# Designing an antibody Fv against excinuclease ABC subunit C

The most distinctive residue at this site is an arginine on one of the target's strands, followed in sequence by a leucine and a methionine, so charge and hydrophobic surface lie close together. The target is bacterial excinuclease ABC subunit C, possibly just one domain of it. All structures and binding outcomes here come from computer prediction, not from measurement.

Target sequence: MFIVYILFSETIDMYYVGHTANIKDRLVRHNQGRSKSTKRGIPWRLMYSESFKTKPEAYQREMQIKKKKSRKYIENLINSSE

Starting Fv: VH: EVKLHQSGAELVNPGASVKISCKAPGYNFKRSKIEWVKQRPGHGLEWIGEIRAGEGKTNYNEKFKDKATFTADTSSNTAYMQLSSLTSDDSAVYYCAKNQFDYWGQGTTVTVSS VL: DIELTQSPSSMYASLGERVTITCKASQDVKNNLNWFQQKPGKSPKTLIYHAEILFDGVPSRFSGSGSGQDYSLIISSLEFEDMGIYYCLQYRKNSATFGGGTKLELK

Here is the predicted structure of the unmutated complex.
């Protein structure tokens, strides 16, 4: 089971998109400053998750979301919670 | 522990209106979602609705659509809820909360005299 | 409208006991479920969000689990400060519902 997730940082007013096999562990690592790309935005809050059976499927979904380059698209995903 | 500051207690007459304020400090008030919650003794918590502070976009629980009105003032980082046509059923503690209930105000008691 | 049913409505437990409080939704809420603690005279405090994520500053003895319609809040070893009322909340499609609450009292 692999999870595509979206985090929000109120500190820098930004979203972060990633994937993981373990969302609890990944969120802790982000909030402990163990990831360079998210360090400046601590603390992060989980806003969205979507589950996949395989890592390639999760990765493709992550890239699909990132390619939109749209804050509005991300906010629509979060509000729909499907 | 409480990051939101609400206005003080209100004692009001039936049929009157009251306006409760909720100051939410922080430089990102414009991106905040402010939730409003009612708590009567013995009745638990009820969601009244929410406002997106910067856009002014509101979303009301249908039960409260004719009772509550939300506004927000980004220059003062303050959200407001007005309750109209007050009855004894409106006597409660009212809370504001920020960003899907992550942070809560201290509550504002409204007492409608009979 | 999504309804949340909490069980039990009240309970007594001893210090050090494992406590489990349940929340059943009338529909799948897709882990959009939060847990709150409210002590007498105080505002609610967030414990758990997204069914299983511990809110910052909340003691690790608190945990959340579940999926679909069935969710639980667990206190692994009850402490005196854990007395109060516990609420679940769901938020889907811009509509929020609280459970009826669970009053937790020490023996």
């Amino acid at each position: 089971m692999f999870i595509v997730y979206i985090l929000f940082s109120e500190t820098i007013d930004m979203y972060y998109v990633g994937h993981t096999a373990n969302i609890k562990d990944r969120l802790v690592r982000h909030n402990q400053g163990r990831s360079k790309s998210t360090k400046r935005g601590i603390p992060w809050r989980l806003m969205y998750s979507e589950s996949f059976k395989t890592k390639p499927e999760a990765y493709q979904r992550e890239m699909q979301i990132k390619k939109k380059k749209s804050r509005k698209y991300i906010e629509n995903l979060i509000n729909s919670s499907e | 522990e409480v990051k939101l500051h609400q206005s003080g207690a209100e004692l009001v007459n039936p049929g009157a209106s009251v306006k409760i304020s909720c100051k939410a400090p922080g430089y990102n008030f414009k991106r905040s979602k402010i939730e409003w919650v009612k708590q009567r003794p013995g009745h638990g918590l009820e969601w009244i609705g929410e406002i997106r502070a910067g856009e002014g976009k509101t979303n009301y629980n249908e039960k409260f659509k004719d009772k509550a009105t939300f506004t927000a003032d980004t220059s003062s980082n303050t959200a407001y809820m007005q309750l109209s046509s007050l009855t004894s059923d409106d006597s409660a503690v009212y809370y504001c909360a920020k960003n899907q209930f992550d942070y809560w105000g201290q509550g504002t008691t409204v007492t409608v005299s009979s | 409208d999504i309804e949340l049913t909490q069980s039990p409505s009240s309970m007594y437990a001893s210090l050090g006991e494992r406590v489990t409080i349940t929340c059943k939704a009338s529909q799948d809420v897709k882990n959009n479920l939060n847990w709150f603690q409210q002590k007498p005279g105080k505002s609610p405090k967030t414990l758990i969000y997204h069914a299983e994520i511990l809110f910052d500053g909340v003691p690790s003895r608190f945990s959340g689990s579940g999926s679909g319609q069935d969710y639980s809040l667990i206190i692994s070893s009850l402490e005196f400060e854990d007395m109060g009322i516990y609420y679940c909340l769901q938020y889907r499609k811009n509509s929020a519902t609280f459970g009826g609450g669970t009053k937790l009292e020490l023996k």

HC and LC mark the binder's heavy and light chains, each numbered sequentially, and residues without either label belong to the target. Each variant is built on, and compared with, the working design, meaning the best one so far.

## 1. HC tyrosine 27 to lysine

The predicted affinity of the HC tyrosine 27 to lysine variant comes out ahead of the starting design's. In CDR-H1, the tyrosine lies against Thr11 and hydrogen bonds to its backbone, whereas the lysine finds no lasting partner. Packing also disappears between HC Asp102 and Arg45, LC Lys30 and Glu82, and LC Ile53 and Lys24.

These losses don't explain a gain, though a positive charge may suit the acidic neighbourhood of Glu10 and Asp13. HC Lys27 enters the working design.

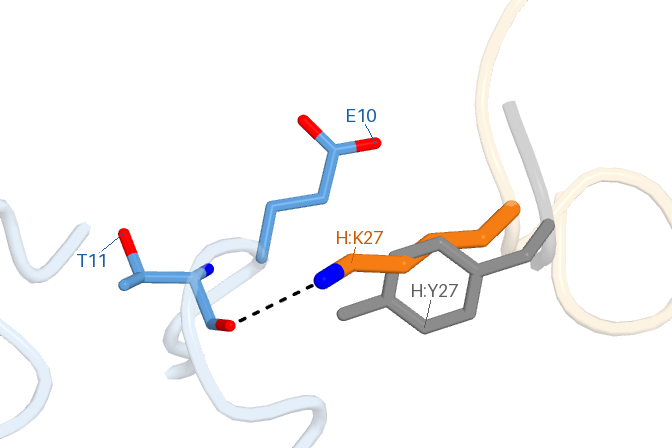
HC tyrosine 27 to lysine near Glu10 and Thr11, with the old binder overlaid on the new pose, the old side chain gray, the new one orange and target residues blue. Dashes in these pictures mark polar contacts in a single prediction; the text goes by what most predictions agree on, which may be fewer bonds.

## 2. HC asparagine 28 to threonine and HC arginine 52 to asparagine

With HC asparagine 28 to threonine and HC arginine 52 to asparagine together, predicted affinity seems about the same as the working design's. HC Asn28 hydrogen bonds to Asp13, while the threonine bonds to Glu10 and nestles against Phe8, Glu10 and Asp13. In CDR-H2, HC Arg52 rests on Asn79, which the shorter asparagine only grazes.

A gain and a loss could be cancelling, or neither may matter much. The pair is not kept.

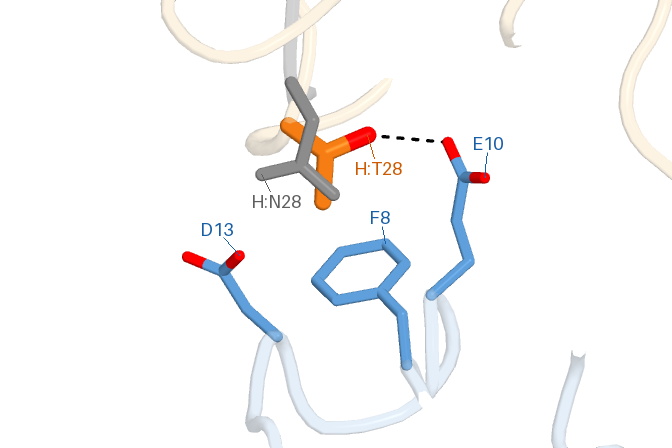
HC asparagine 28 to threonine, shown with Phe8, Glu10 and Asp13.

## 3. HC arginine 31 to tyrosine and HC lysine 98 to arginine

Combining HC arginine 31 to tyrosine with HC lysine 98 to arginine is predicted to weaken binding greatly. Beforehand, HC Arg31 forms a salt bridge with Asp13 and lies against the like-charged Arg71, while HC Lys98 in CDR-H3 just brushes Glu10.

The variant cannot be placed on the target with confidence, so there are no new contacts to interpret. Neither change can be blamed separately, and both are dropped.

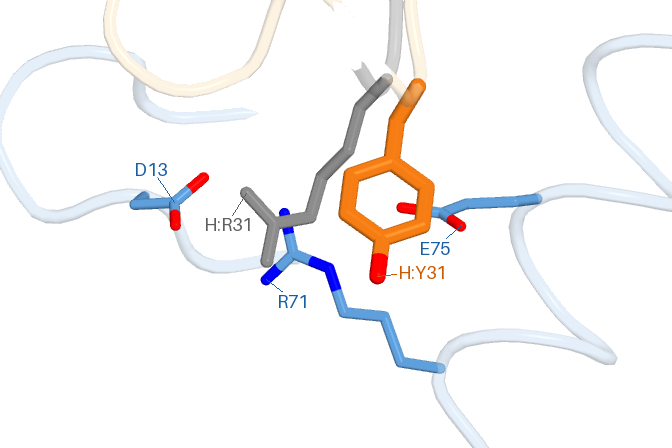
HC arginine 31 to tyrosine, overlaid on the earlier design's pose beside Asp13, Arg71 and Glu75.

## 4. HC arginine 52 to threonine

The HC arginine 52 to threonine change leaves the binder's computed affinity essentially unaltered. The arginine's packing on Asn79 goes, and the threonine has no stable contact, but LC Asn94 picks up a hydrogen bond to the Asn79 backbone.

Either that bond compensates or the long side chain contributes little. HC Arg52 stays.

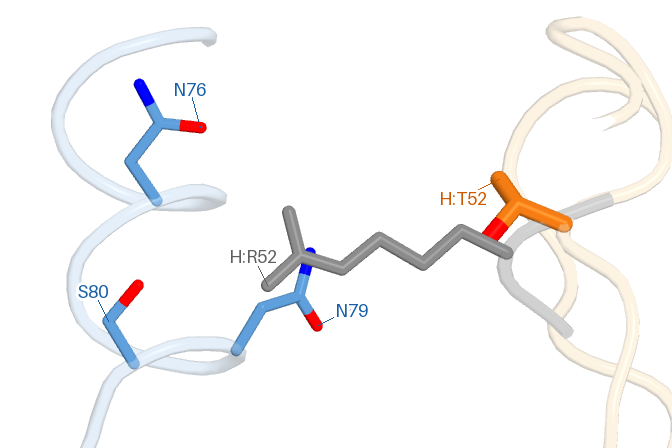
HC arginine 52 to threonine, shown with Asn76, Asn79 and Ser80.

## 5. HC asparagine 28 to serine

Set against the working design, the HC asparagine 28 to serine variant comes out even in predicted affinity. The hydrogen bond moves from Asp13 to Glu10, as it does with threonine, and LC Lys93 stops packing on Glu82.

This looks like an even trade of one carboxylate partner for another. The serine is not adopted.

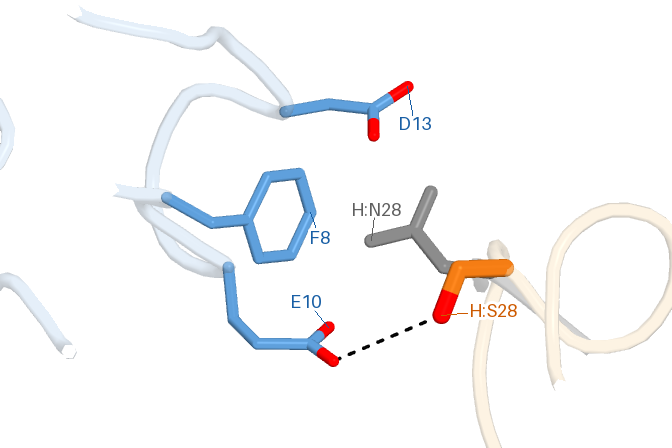
HC asparagine 28 to serine, shown with Phe8, Glu10 and Asp13.

## 6. LC histidine 50 to tryptophan

The modelled affinity of the LC histidine 50 to tryptophan variant appears lower than the working design's. This CDR-L2 histidine sits on Leu46. Tryptophan keeps that contact and spreads onto Met47 and Tyr48, while HC Asp102 regains its packing on Arg45.

The added contacts don't account for the decline. Perhaps the larger ring fits awkwardly along the strand, where the smaller, more polar histidine is comfortable. LC His50 remains.

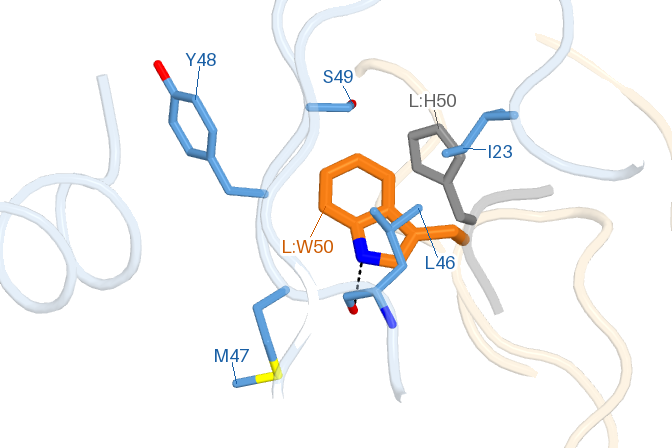
LC histidine 50 to tryptophan, shown with Ile23, Leu46, Met47, Tyr48 and Ser49.

## 7. HC lysine 98 to arginine

On its own, HC lysine 98 to arginine weakens predicted binding. Where the lysine scarcely reaches Glu10, the arginine makes a salt bridge, but it also brings positive charge close to Arg45. HC Gln100 loses its hydrogen bond to Arg45, and LC Phe55 gains packing there.

Disturbing Arg45 plausibly costs more than the bridge earns, so the lysine stays. The drop is smaller than in variant 3, suggesting that HC Tyr31 adds to the damage in that pair.

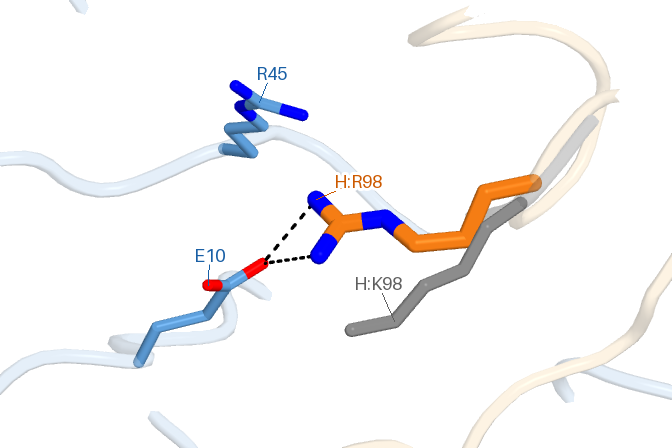
HC lysine 98 to arginine, shown with Glu10 and Arg45.

## 8. HC serine 32 to arginine

The HC serine 32 to arginine change greatly increases the binder's predicted affinity. The serine, in CDR-H1, has no consistent contact, whereas the arginine hydrogen bonds to Tyr15 and lies against Met47. HC Lys27 also settles onto Asp13, and LC Lys93 leaves Glu82.

Arginine probably suits this spot because it combines reach, an aliphatic stem that can pack on methionine, and a polar tip for hydrogen bonding. HC Arg32 joins the working design.

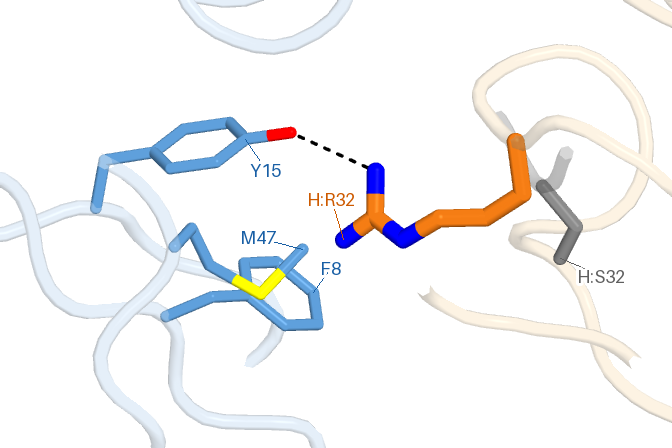
HC serine 32 to arginine, shown with Phe8, Tyr15 and Met47.

## 9. HC aspartate 102 to alanine

The HC aspartate 102 to alanine variant comes out far behind the working design in computed affinity. The CDR-H3 aspartate forms a salt bridge with Arg45, and alanine offers nothing in its place. The hydrogen bond from HC Gln100 to Arg45 goes too.

As in variant 7, a poorer prediction accompanies the loss of that bond, which suggests that the polar network around Arg45 anchors the interface. The aspartate is retained.

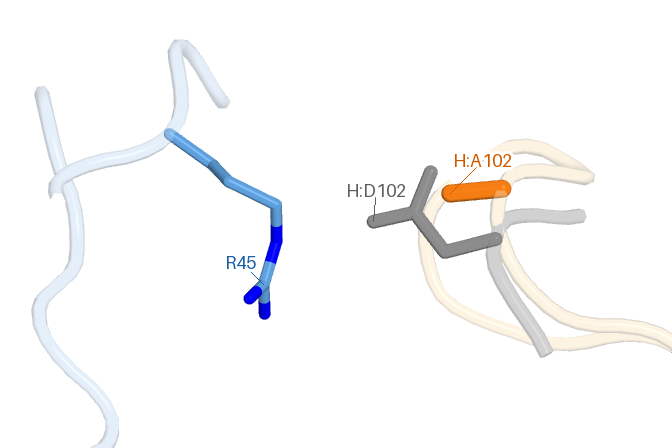
HC aspartate 102 to alanine, shown with Arg45.

## 10. LC glutamate 52 to valine

The LC glutamate 52 to valine variant seems to have much the same predicted affinity as the working design. Both side chains lean on the helical residue Lys24.

The glutamate's salt bridge to Lys24 in the starting design is no longer seen in the working design, which may be why its charge is dispensable. The valine is not carried forward.

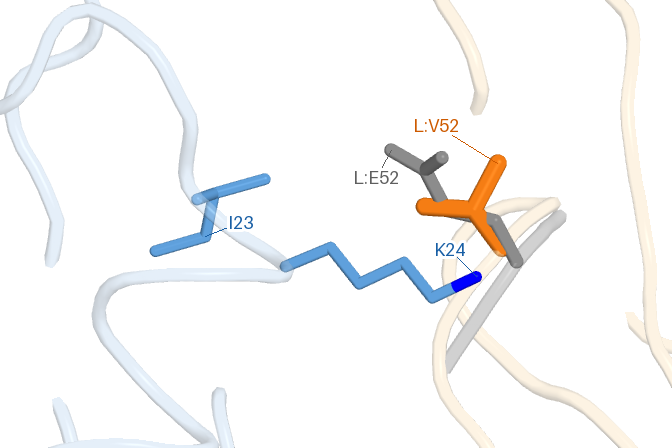
LC glutamate 52 to valine, shown with Ile23 and Lys24.

## 11. HC asparagine 28 to threonine and LC isoleucine 53 to leucine

Together, HC asparagine 28 to threonine and LC isoleucine 53 to leucine improve modelled binding. HC position 28 exchanges its hydrogen bond to Asp13 for packing on Phe8. In CDR-L2, the leucine keeps the isoleucine's contacts with Leu27 and Leu46 and adds Lys24. Elsewhere, HC Tyr103 gains a hydrogen bond to Glu10, and HC Lys27 comes off Asp13.

Threonine's methyl group may suit the aromatic ring, and leucine's different branching may fit the patch between helix and strand. Neither is tested alone, so the credit belongs to the pair, and both enter the working design.

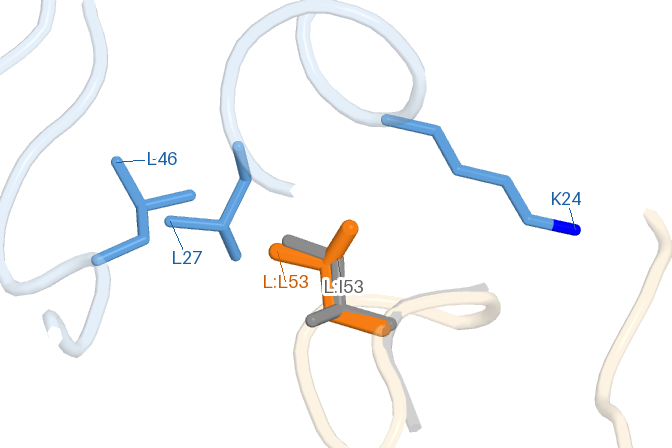
LC isoleucine 53 to leucine, shown with Lys24, Leu27 and Leu46.

## 12. HC arginine 31 to serine

The HC arginine 31 to serine change does not appreciably alter the binder's expected affinity. By now the arginine bridges to both Asp13 and Glu75, though it still sits near Arg71. Serine gives up the bridges but hydrogen bonds to Glu75, keeping both the packing there and the backbone hydrogen bond to Asn79.

Relief from repulsion by Arg71 may offset the lost attraction. Positive charge seems optional here, so bulk or shape is a likelier problem for the tyrosine in variant 3. HC Arg31 stays.

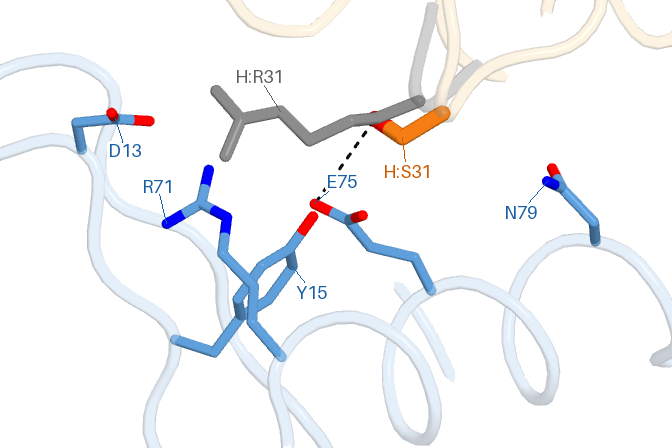
HC arginine 31 to serine, shown with Asp13, Tyr15, Arg71, Glu75 and Asn79.

## 13. LC glutamate 52 to leucine

In predicted affinity, the LC glutamate 52 to leucine variant comes out level with the working design. The glutamate packs against Lys24, while the leucine makes only glancing contact.

Taken with the valine result, this suggests a tolerant position where hydrophobicity earns nothing. The glutamate remains.

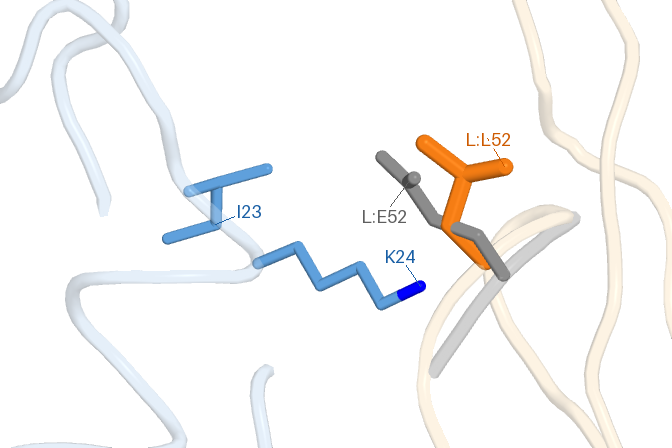
LC glutamate 52 to leucine, shown with Ile23 and Lys24.

## 14. HC asparagine 99 to glycine

Compared with the working design, the HC asparagine 99 to glycine variant appears to have lower computed affinity. The CDR-H3 asparagine rests on Met47, and glycine has no side chain to do so. HC Arg32 also loses its hydrogen bond to Tyr15, and HC Arg31 loses its packing on Glu75 and backbone bond to Asn79. HC Thr28 gains a hydrogen bond to Glu10 and packing on Glu10 and Asp13.

The gap, or glycine's flexibility, may let neighbouring CDR-H1 slip. The change is discarded.

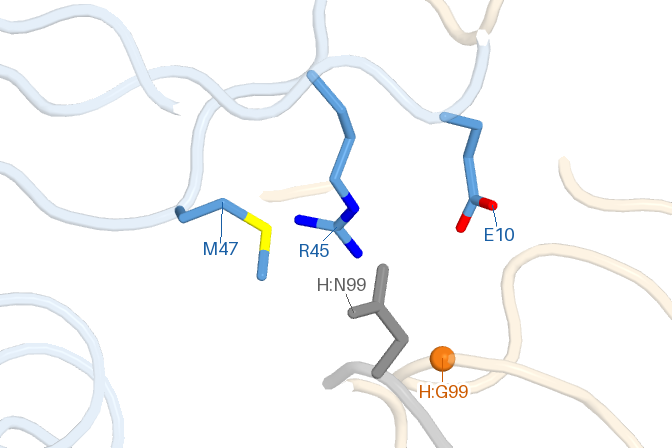
HC asparagine 99 to glycine, shown with Glu10, Arg45 and Met47.

## 15. LC asparagine 32 to threonine

LC asparagine 32 to threonine has no clear effect on predicted binding. The CDR-L1 asparagine hydrogen bonds to Glu82, while the threonine holds no lasting contact.

Glu82 ends the target sequence shown and is probably mobile and exposed, so a bond to it may be worth little. The asparagine stays.

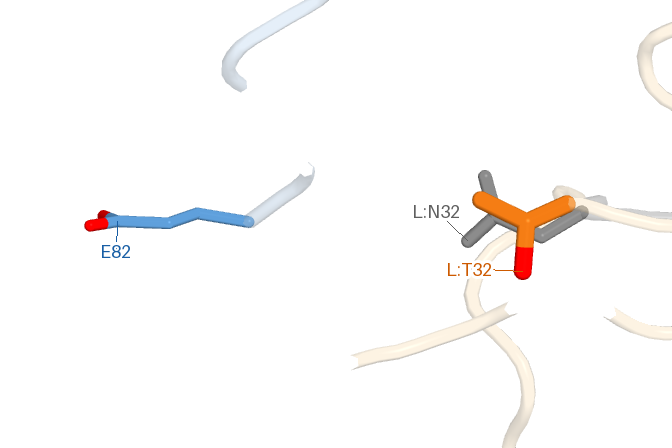
LC asparagine 32 to threonine, shown with Glu82.

## 16. HC arginine 32 to proline

The HC arginine 32 to proline change sharply decreases the binder's modelled affinity. The contacts with Tyr15 and Met47 vanish. HC Thr28 also leaves Phe8, and HC Arg31 loses its Asp13 salt bridge and its backbone bond to Asn79. In exchange, HC Lys98 bridges to Glu10, HC Asp102 packs on Arg45, and LC Lys93 returns to Glu82.

Like the original serine, proline presumably lacks the reach, and its rigid backbone may also distort CDR-H1. HC Arg32 is kept.

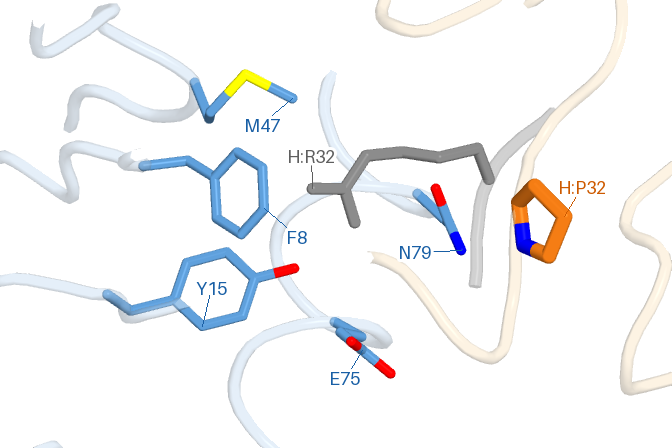
HC arginine 32 to proline, shown with Phe8, Tyr15, Met47, Glu75 and Asn79.

## The final design and what the target wants

The best design overall is variant 11, which carries HC Lys27, HC Thr28, HC Arg32 and LC Leu53. It is predicted to bind far better than the starting design, with a confidently modelled interface.

Final Fv: VH: EVKLHQSGAELVNPGASVKISCKAPGKTFKRRKIEWVKQRPGHGLEWIGEIRAGEGKTNYNEKFKDKATFTADTSSNTAYMQLSSLTSDDSAVYYCAKNQFDYWGQGTTVTVSS VL: DIELTQSPSSMYASLGERVTITCKASQDVKNNLNWFQQKPGKSPKTLIYHAELLFDGVPSRFSGSGSGQDYSLIISSLEFEDMGIYYCLQYRKNSATFGGGTKLELK

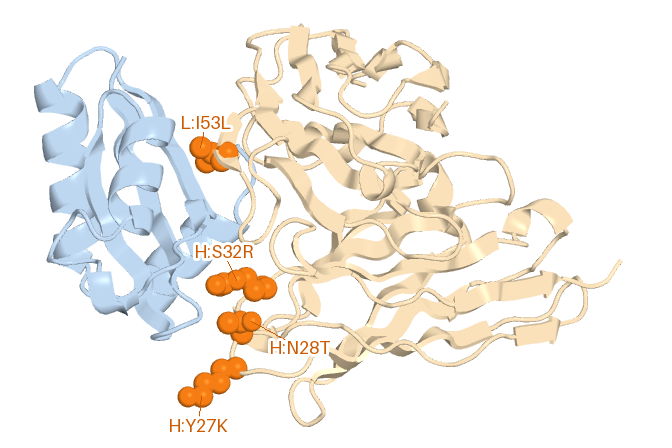
The whole final complex, with the target pale blue, the binder pale orange and side chains that differ from the start as orange spheres.

The predictions favor a binder centred on the target's strands. Arg45 wants an acidic partner at HC 102, supported by a hydrogen bond from HC Gln100. Tyr15 and Met47 want a long side chain with a polar tip, here HC Arg32, with HC Asn99 also covering Met47. Around Leu46, LC Tyr49 and LC His50 provide ring packing. Leucine at LC 53 and threonine at HC 28 are favored as a pair, and lysine is preferred to tyrosine at HC 27.

HC 31, HC 52, LC 32 and LC 52 tolerate the single changes tried. The predictions argue against removing the HC 102 carboxylate, crowding Arg45 with arginine at HC 98, enlarging LC 50 to tryptophan, and placing glycine at HC 99 or proline at HC 32. HC Tyr31 is also suspect, though it is only tested in combination.